The target was putative pterin-4-alpha-carbinolamine dehydratase.

Target sequence: MATRLTDTEIQAQLSQFPEWSKVDNKIQRRFKFKNFIEAIDFVNKLVEPAEAADHHPDIEISYNKVTVNLTTHDAGGLTQKDFDLAGTFDQL

Starting binder sequence: MTALKIFIEAYAEFMEENGGSPDDDFTFTIWSKDGSYYATVKASGKKAKKKKAAKKLKKLFKKLLKKLKKK

Predicted structure:
């Protein structure tokens, strides 16, 4: 069972992820790309890390803008898996 | 090919045929639940043609999901 982070632990993690914000029980980052092709290329790159971690984001695409949400449903909130995957997505 | 990639490719092909405007005529959403992926598309404008196209893509997503859940 993945361990749900406390509010204090979440804030400590968020201090290291300035592009991500907490929205309800999720962390969210909005990526903006030059065009639709670049946005799709980025979303395609998300697939392998998500599958390898067996941890999958919610994704919204509006032309050149991609919103990624991460949470751990089984824990009812955020876990270290969410922040580990956020770090991977930041380096794509 | 993973479920996530299949939905992304279906959406990308749809946008080549129906969209690709900076005004964001369509919003694509994909999420996971209980080990399965789900996807939908929403037409953001009031044009009936774009709403019909979005309905067609939603039906394709449902068909793709059924195939993926069968093993």
């Amino acid at each position: 069972m993945a361990t749900r982070l406390t509010d204090t632990e979440i804030q400590a993690q968020l201090s290291q992820f300035p592009e991500w914000s907490k929205v309800d029980n999720k962390i969210q980052r909005r990526f903006k790309f030059k065009n639709f092709i670049e946005a799709i290329d980025f979303v395609n790159k998300l697939v392998e890390p998500a599958e390898a971690a067996d941890h999958h984001p919610d994704i919204e695409i509006s032309y050149n803008k991609v919103t990624v949400n991460l949470t751990t449903h089984d824990a009812g909130g955020l876990t270290q898996k969410d922040f580990d995957l956020a770090g991977t997505f930041d380096q794509l | 090919m993973t479920a996530l990639k299949i939905f992304i490719e279906a959406y990308a092909e749809f946008m080549e045929e129906n969209g690709g405007s900076p005004d964001d005529d369509f919003t694509f959403t994909i999420w996971s639940k209980d080990g399965s992926y789900y996807a939908t598309v929403k037409a953001s404008g009031k044009k009936a043609k774009k709403k019909k196209a979005a309905k067609k893509l939603k039906k394709l997503f449902k068909k793709l999901l059924k195939k993926l859940k069968k093993k």

All structures and outcomes described here were predicted by computation, and none was measured.

In the first trial, adding Thr2Ser, Leu4Glu and Phe26Thr to the binder was predicted to make binding much weaker. In the starting design, Thr2 had rested against target Glu51 and Leu4 against target Val47, while Phe26 grazed target residues 61 to 63. The variant could not be placed reliably. A carboxylate beside the nonpolar valine may have been costly, as may the loss of the aromatic ring. The starting design remained the running best.

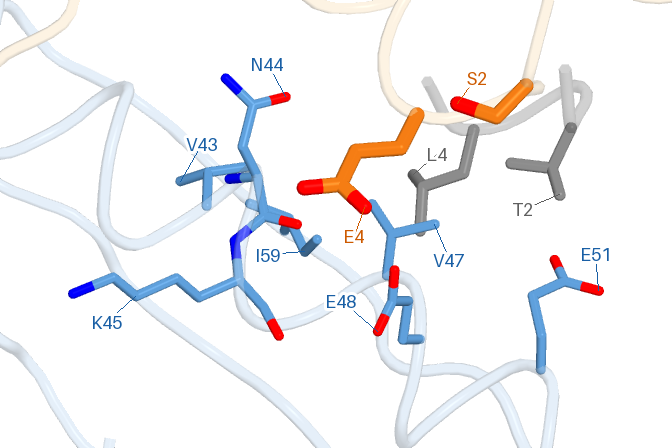
Leu4Glu and Thr2Ser laid onto the earlier pose near target Val47 and Glu51, with old side chains gray, new ones orange and target residues blue. Throughout, dashed lines are the polar contacts of just the one model drawn; the discussion ignores those that don't recur across predictions.

With Pro22Leu, Ile30Val and Tyr37Trp, modelled binding came out weaker than for the running best. Leu22 lost the contact that proline had made with target Tyr63. Val30 preserved both the backbone hydrogen bond and the packing with target Ile59. Trp37 still hydrogen-bonded to target Glu51 and lay against target His56, but no longer hydrogen-bonded to the histidine. Either loss could have contributed, and the set was dropped.

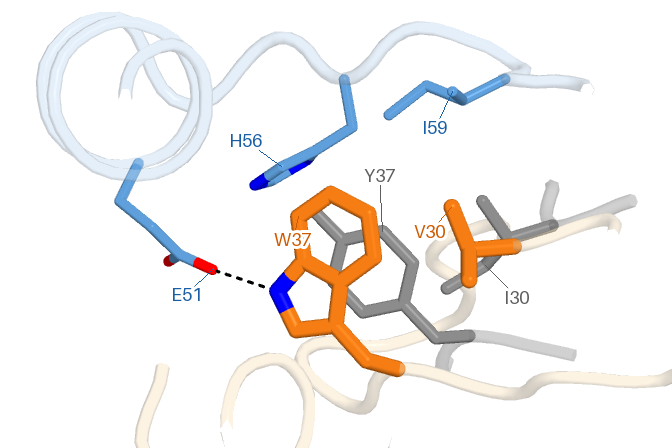
Ile30Val and Tyr37Trp with target Glu51, His56 and Ile59.

Relative to the running best, a variant with Leu4Ile, Phe26Tyr and Phe28Arg was predicted to bind far worse. No dependable pose emerged. The first two mutations were conservative, whereas the third put a charge where Phe28, in the binder's first strand, had covered target Ile61 and paired with its backbone. Arginine against this hydrophobic residue was the likeliest cause, although it was not tested alone.

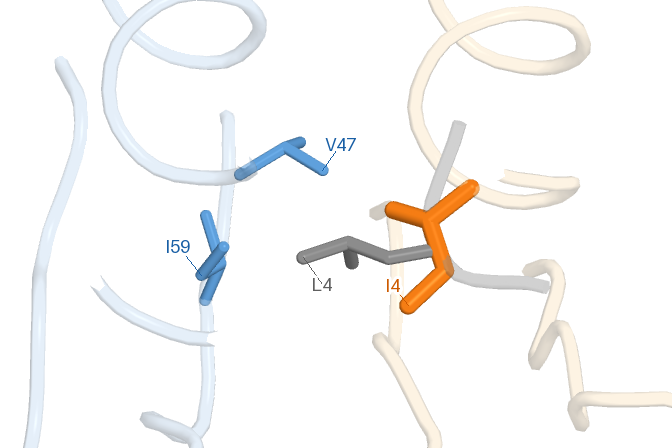
Leu4Ile with target Val47 and Ile59.

Introducing Asp24Arg alone was expected to weaken binding. This loop aspartate had made no lasting contact with the target, and arginine only brushed target Tyr63. Elsewhere, target Ile59 gained packing from binder Leu4 and lost it from binder Ile30. The charge reversal may have shifted the binder without providing a useful interaction of its own.

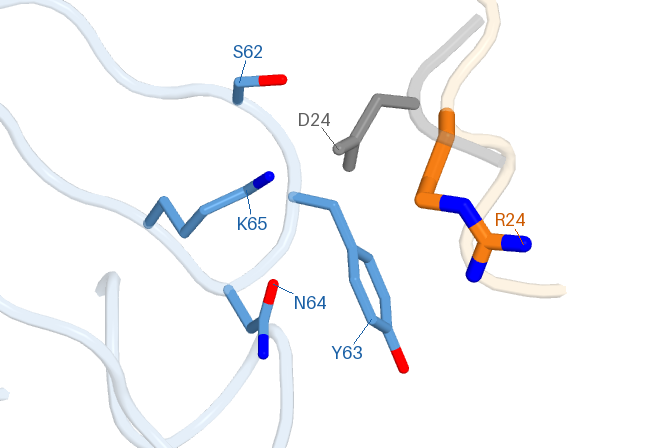
Asp24Arg with target Ser62, Tyr63, Asn64 and Lys65.

With Tyr11Val, Asp24Thr and Phe28Gln, computed binding was far weaker than for the running best, and the binder's placement became uncertain. Tyr11 had reached from the first helix to target Phe36, Ile40 and Ile61, and binder Phe28 had met the same Ile61 from the strand. A short valine and a polar glutamine probably left this hydrophobic patch poorly covered.

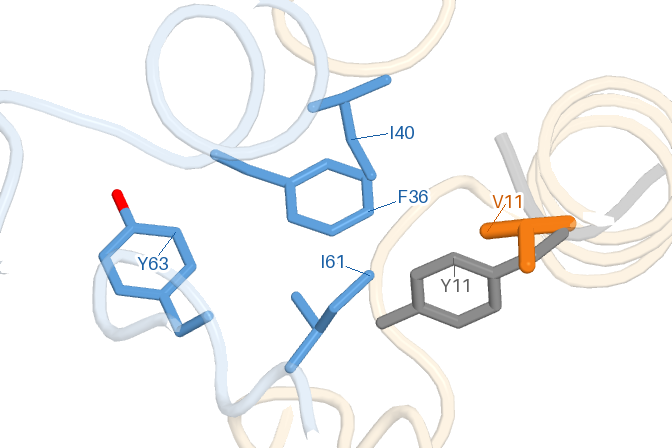
Tyr11Val with target Phe36, Ile40, Ile61 and Tyr63.

Compared with the running best, the single mutant Ile30Leu was predicted to bind much worse. Ile30 had lain against target Ile59 and shared a backbone hydrogen bond with it, but the variant had no well-defined pose. As the two side chains are equal in size and similarly hydrophobic, shape was the probable issue: isoleucine branches at the beta carbon, which suits a strand, whereas leucine branches farther out.

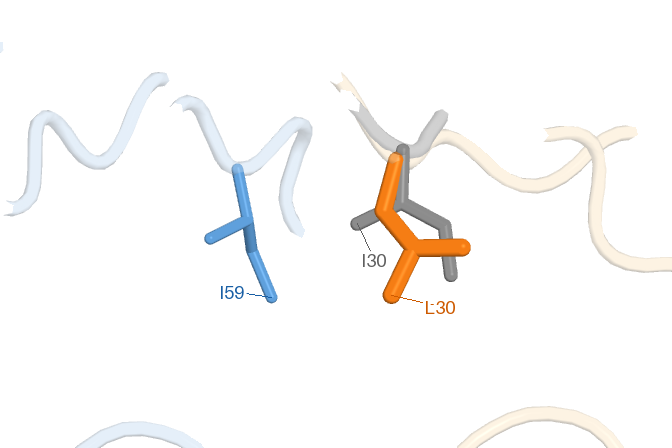
Ile30Leu with target Ile59.

In the seventh trial, adding Leu4Lys, Phe26Leu and Ser32Asn was expected to make binding far weaker. Leu4 had contacted target Val47, while Phe26 and Ser32 had only skimmed the target, the latter near His56, Asp58 and His73. The new complex was too uncertain for its contacts to be read. As in the first trial, a charge at binder position 4 came with removal of the ring at position 26, so neither could be singled out.

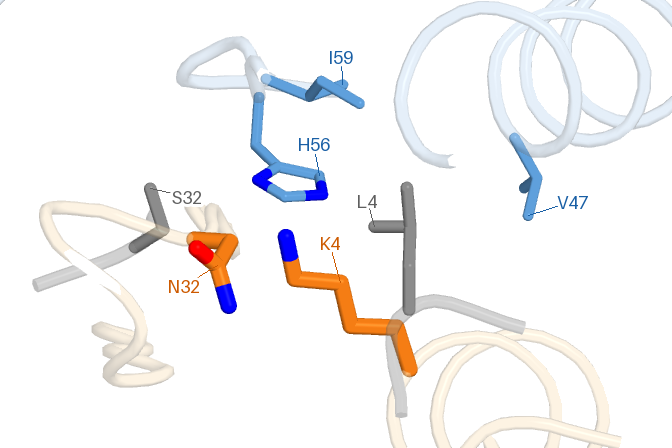
Ser32Asn and Leu4Lys laid onto the earlier pose, with target Val47, His56 and Ile59.

With Ala12Pro, predicted binding fell far below that of the running best. Ala12 had made only marginal contact with target Phe36 and Ile40, yet the variant could not be positioned with confidence. Proline lacks the amide hydrogen needed within a helix, and it probably distorted the segment that presented binder Ile8, Tyr11 and Met15 to the target.

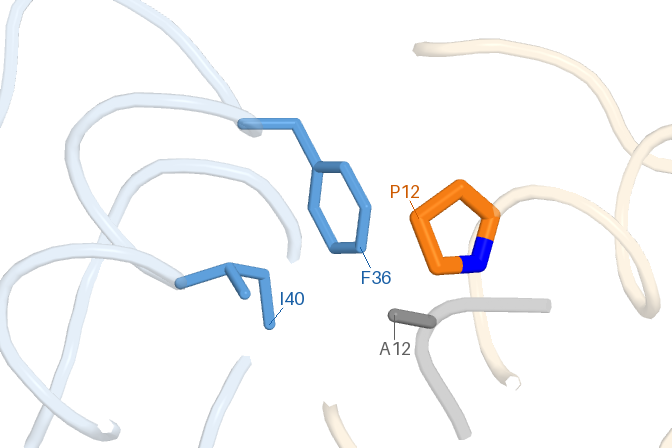
Ala12Pro superimposed on the earlier pose, with target Phe36 and Ile40.

Relative to the running best, still the starting design, the combination of Lys5Ser, Phe28Val and Ser32Ala was predicted to bind worse. Val28 retained the backbone hydrogen bond to target Ile61 but lost the packing against it, and binder Ile30 likewise lost its packing against target Ile59. Ala32 settled against target His56, which serine had only grazed, while binder position 5 stayed peripheral. Thinner hydrophobic contact along the strand apparently outweighed the added contact.

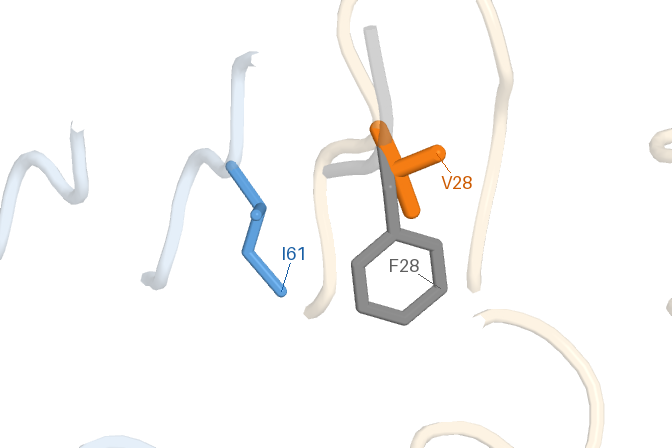
Phe28Val with target Ile61.

Adding Asp25Thr, Phe28Met and Tyr37Trp was predicted to make binding tighter, and this variant became the running best. Thr25 leaned on target Tyr63, where aspartate had made no stable contact. Met28, long and nonpolar, kept both the backbone bond and the packing with target Ile61. Trp37 stayed against target His56, though without the tyrosine's hydrogen bonds. Binder Tyr11 also gained a hydrogen bond to the backbone of target Tyr63, and binder Thr27 packed against target Ser62, while binder Ile30 lost packing with target Ile59. A closer fit around target Ser62 and Tyr63 may explain the gain, but no single mutation could be credited.

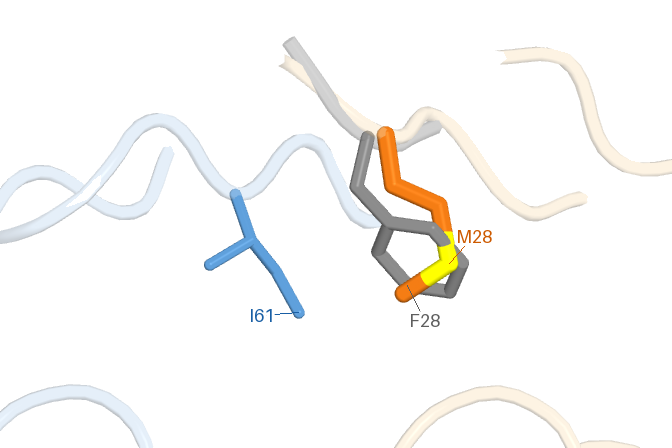
Phe28Met with target Ile61.

With Leu4Ala, Lys5Glu and Thr29Arg, modelled binding came out stronger than for the new running best, and all three were carried forward. Thr29 had scarcely reached the target, whereas Arg29 lay across its acidic Asp58 and Glu60 and formed a salt bridge with Asp58. Leu4 had by then contacted target Val47 and Ile59; alanine kept only Val47, which binder Glu5 now also met. Binder Thr2, Ile8 and Thr25 gained contacts with target Val47, Ile40 and Ser62, respectively, although the recent hydrogen bond from binder Tyr11 disappeared. Charge complementarity and a more closely seated helix were both plausible contributors.

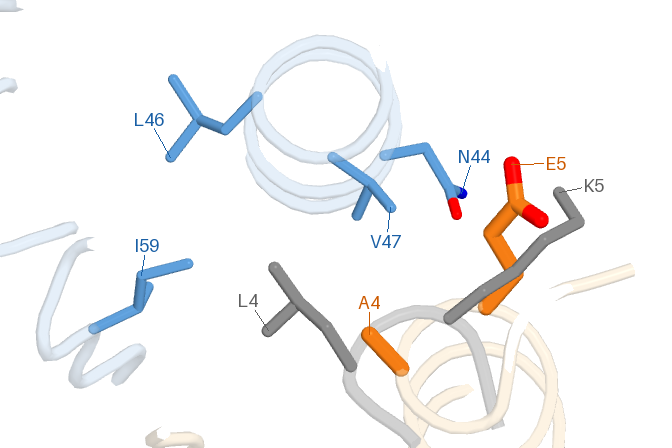
Leu4Ala and Lys5Glu with target Asn44, Leu46, Val47 and Ile59.

Against this running best, a variant with Glu5Gly, Tyr11Phe and Ser21Leu was predicted to bind far worse. Gly5 gave up the contact with target Val47, Phe11 retained target Phe36 but not Ile40 or Ile61, and Leu21 made no persistent contact. Binder Thr25 also parted from target Ser62 and Tyr63, and binder Thr27 lost its hydrogen bond to that serine. New packing by binder Ile30 and Trp37 did not compensate. Glycine may have loosened the helix, and the tyrosine hydroxyl may have helped to orient its ring.

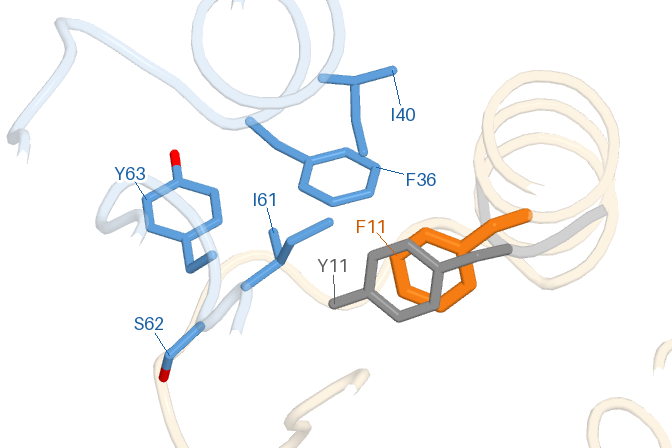
Tyr11Phe with target Phe36, Ile40, Ile61, Ser62 and Tyr63.

Adding Ser32Ala by itself was expected to tighten binding, and the mutation was kept in the running best. Both serine and alanine rested against target His56, but with alanine, binder Ile30 regained its packing on target Ile59. Removing the hydroxyl may have let this end of the strand sit more snugly. The result suggested that the setback in the ninth trial had come from the accompanying mutations, although the background differed.

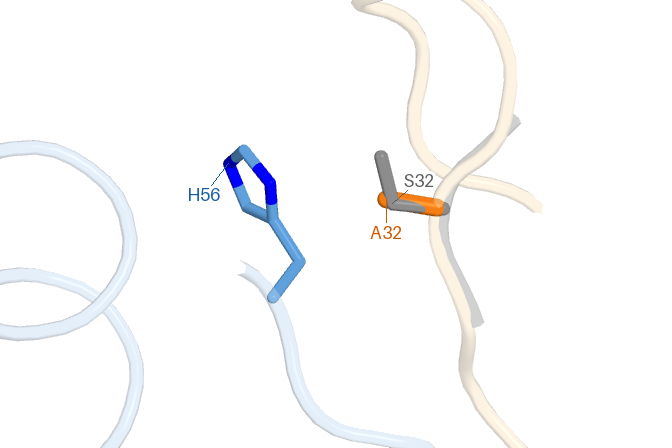
Ser32Ala with target His56.

With Trp31Tyr, Ala53Leu and Leu57Ile, computed binding was much weaker than for the running best. Tyr31 lay against target Asp58, as tryptophan had, and positions 53 and 57 in the binder's second helix had no sustained target contact before or after. Binder Met15 and Ile30 lost packing with target Tyr63 and Ile59, respectively, while binder Ala12 gained it with target Ile40. These shifts did not readily explain so large a drop; the smaller ring or altered packing within the binder may have been involved.

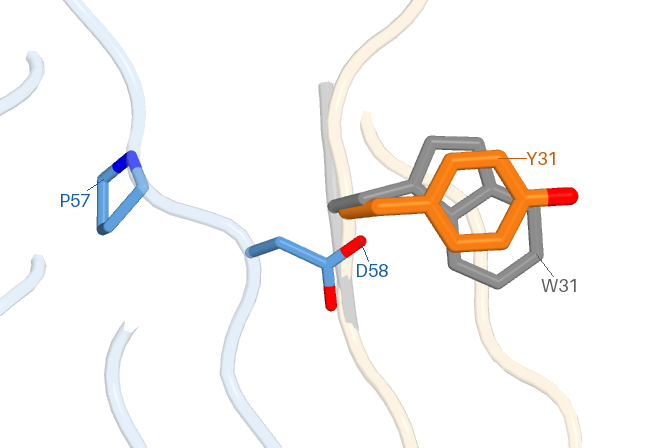
Trp31Tyr with target Pro57 and Asp58.

Relative to the running best, the set of Glu16Ile, Ile30Leu and Lys42Arg was predicted to bind worse. Binder position 16 stayed clear of the target, Leu30 maintained the backbone bond and packing with target Ile59, and Arg42 made a new salt bridge with target Glu60. The contacts therefore did not account for the decline. Ile30Leu was the natural suspect, having been unfavorable on its own in the starting design.

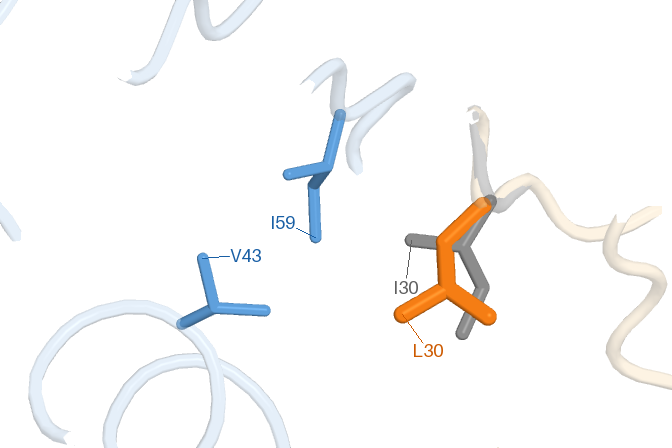
Ile30Leu with target Val43 and Ile59.

Introducing Pro22Asn was expected to make binding weaker. Proline had sat against target Tyr63, which asparagine hardly reached. Binder Met15 and Thr25 lost their contacts with the same tyrosine, and Thr25 also left target Ser62. The proline ring probably served both as a nonpolar partner for the aromatic side chain and as a brace for the surrounding loop.

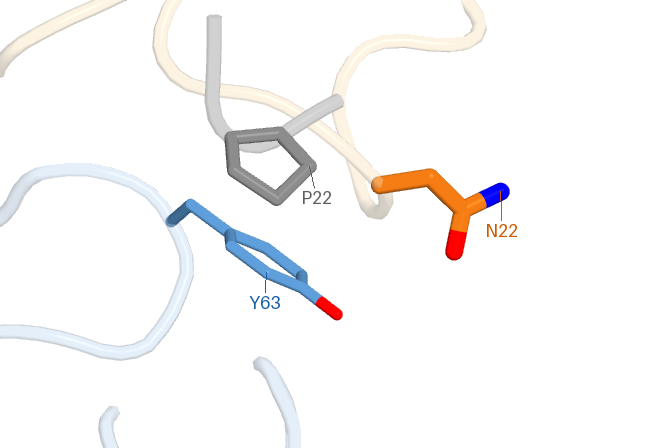
Pro22Asn with target Tyr63, the old binder laid onto the new pose.

With Ile8Val, Ile30Ala and Ala32Ile, predicted binding came out far weaker than for the running best, and no trustworthy pose was obtained. Ile8 had fitted against target Ile40, Val43 and Asn44, Ile30 against target Ile59, and Ala32 against target His56. Shortening the two isoleucines may have left gaps, while the bulkier residue at position 32 may have crowded the histidine.

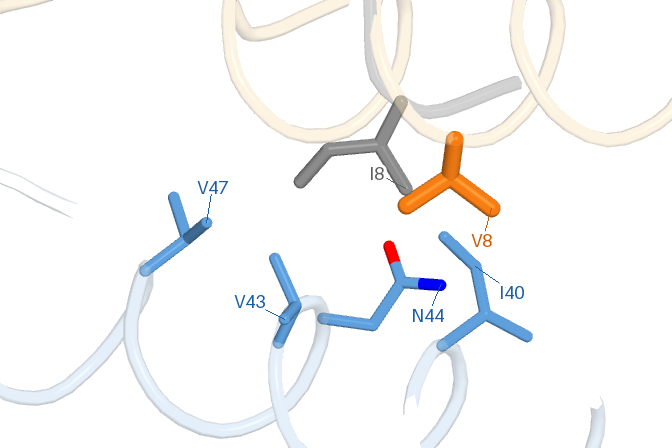
Ile8Val laid onto the earlier pose, with target Ile40, Val43, Asn44 and Val47.

The best design overall was that of the thirteenth trial, carrying Leu4Ala, Lys5Glu, Asp25Thr, Phe28Met, Thr29Arg, Ser32Ala and Tyr37Trp. It was predicted to bind far better than the starting design, with a confidently modelled interface.

Final binder sequence: MTAAEIFIEAYAEFMEENGGSPDDTFTMRIWAKDGSWYATVKASGKKAKKKKAAKKLKKLFKKLLKKLKKK

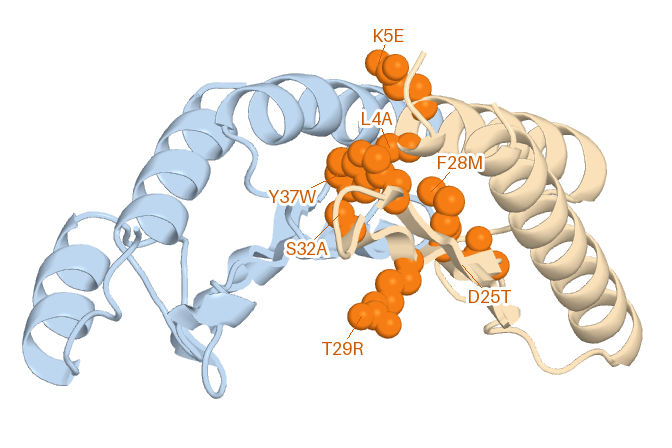
The whole final complex, with the target pale blue, the binder pale orange and side chains that differ from the start as orange spheres.

Overall, the predictions favored a binder that paired its first strand with the target's, through backbone hydrogen bonds from positions 28 and 30 to target Ile61 and Ile59. They favored a sizeable nonpolar side chain at 28, methionine or phenylalanine, and isoleucine at 30. Along the same binder strand, the best design had Thr27 hydrogen-bonded to target Ser62, Arg29 and Trp31 against target Asp58, and a small alanine at 32, which joined binder Trp37 at target His56. On the first helix, the preferred arrangement set hydrophobic Ile8, Tyr11 and Met15 over target Phe36, Ile40, Val43 and Ile61, with binder Thr2, Ala4 and Glu5 around target Val47. In the binder's loop, rigid Pro22 and uncharged Thr25 held target Tyr63.

Single mutations argued against proline at binder position 12, asparagine at 22, arginine at 24 and leucine at 30. Charged residues at 4, replacements of Tyr11 or Phe26, and short or polar residues at 28 were also disfavored, though only ever in combination. The predictions favored a basic residue facing the target's acidic strand in the combination that included Arg29, but a new salt bridge did not guarantee an improvement.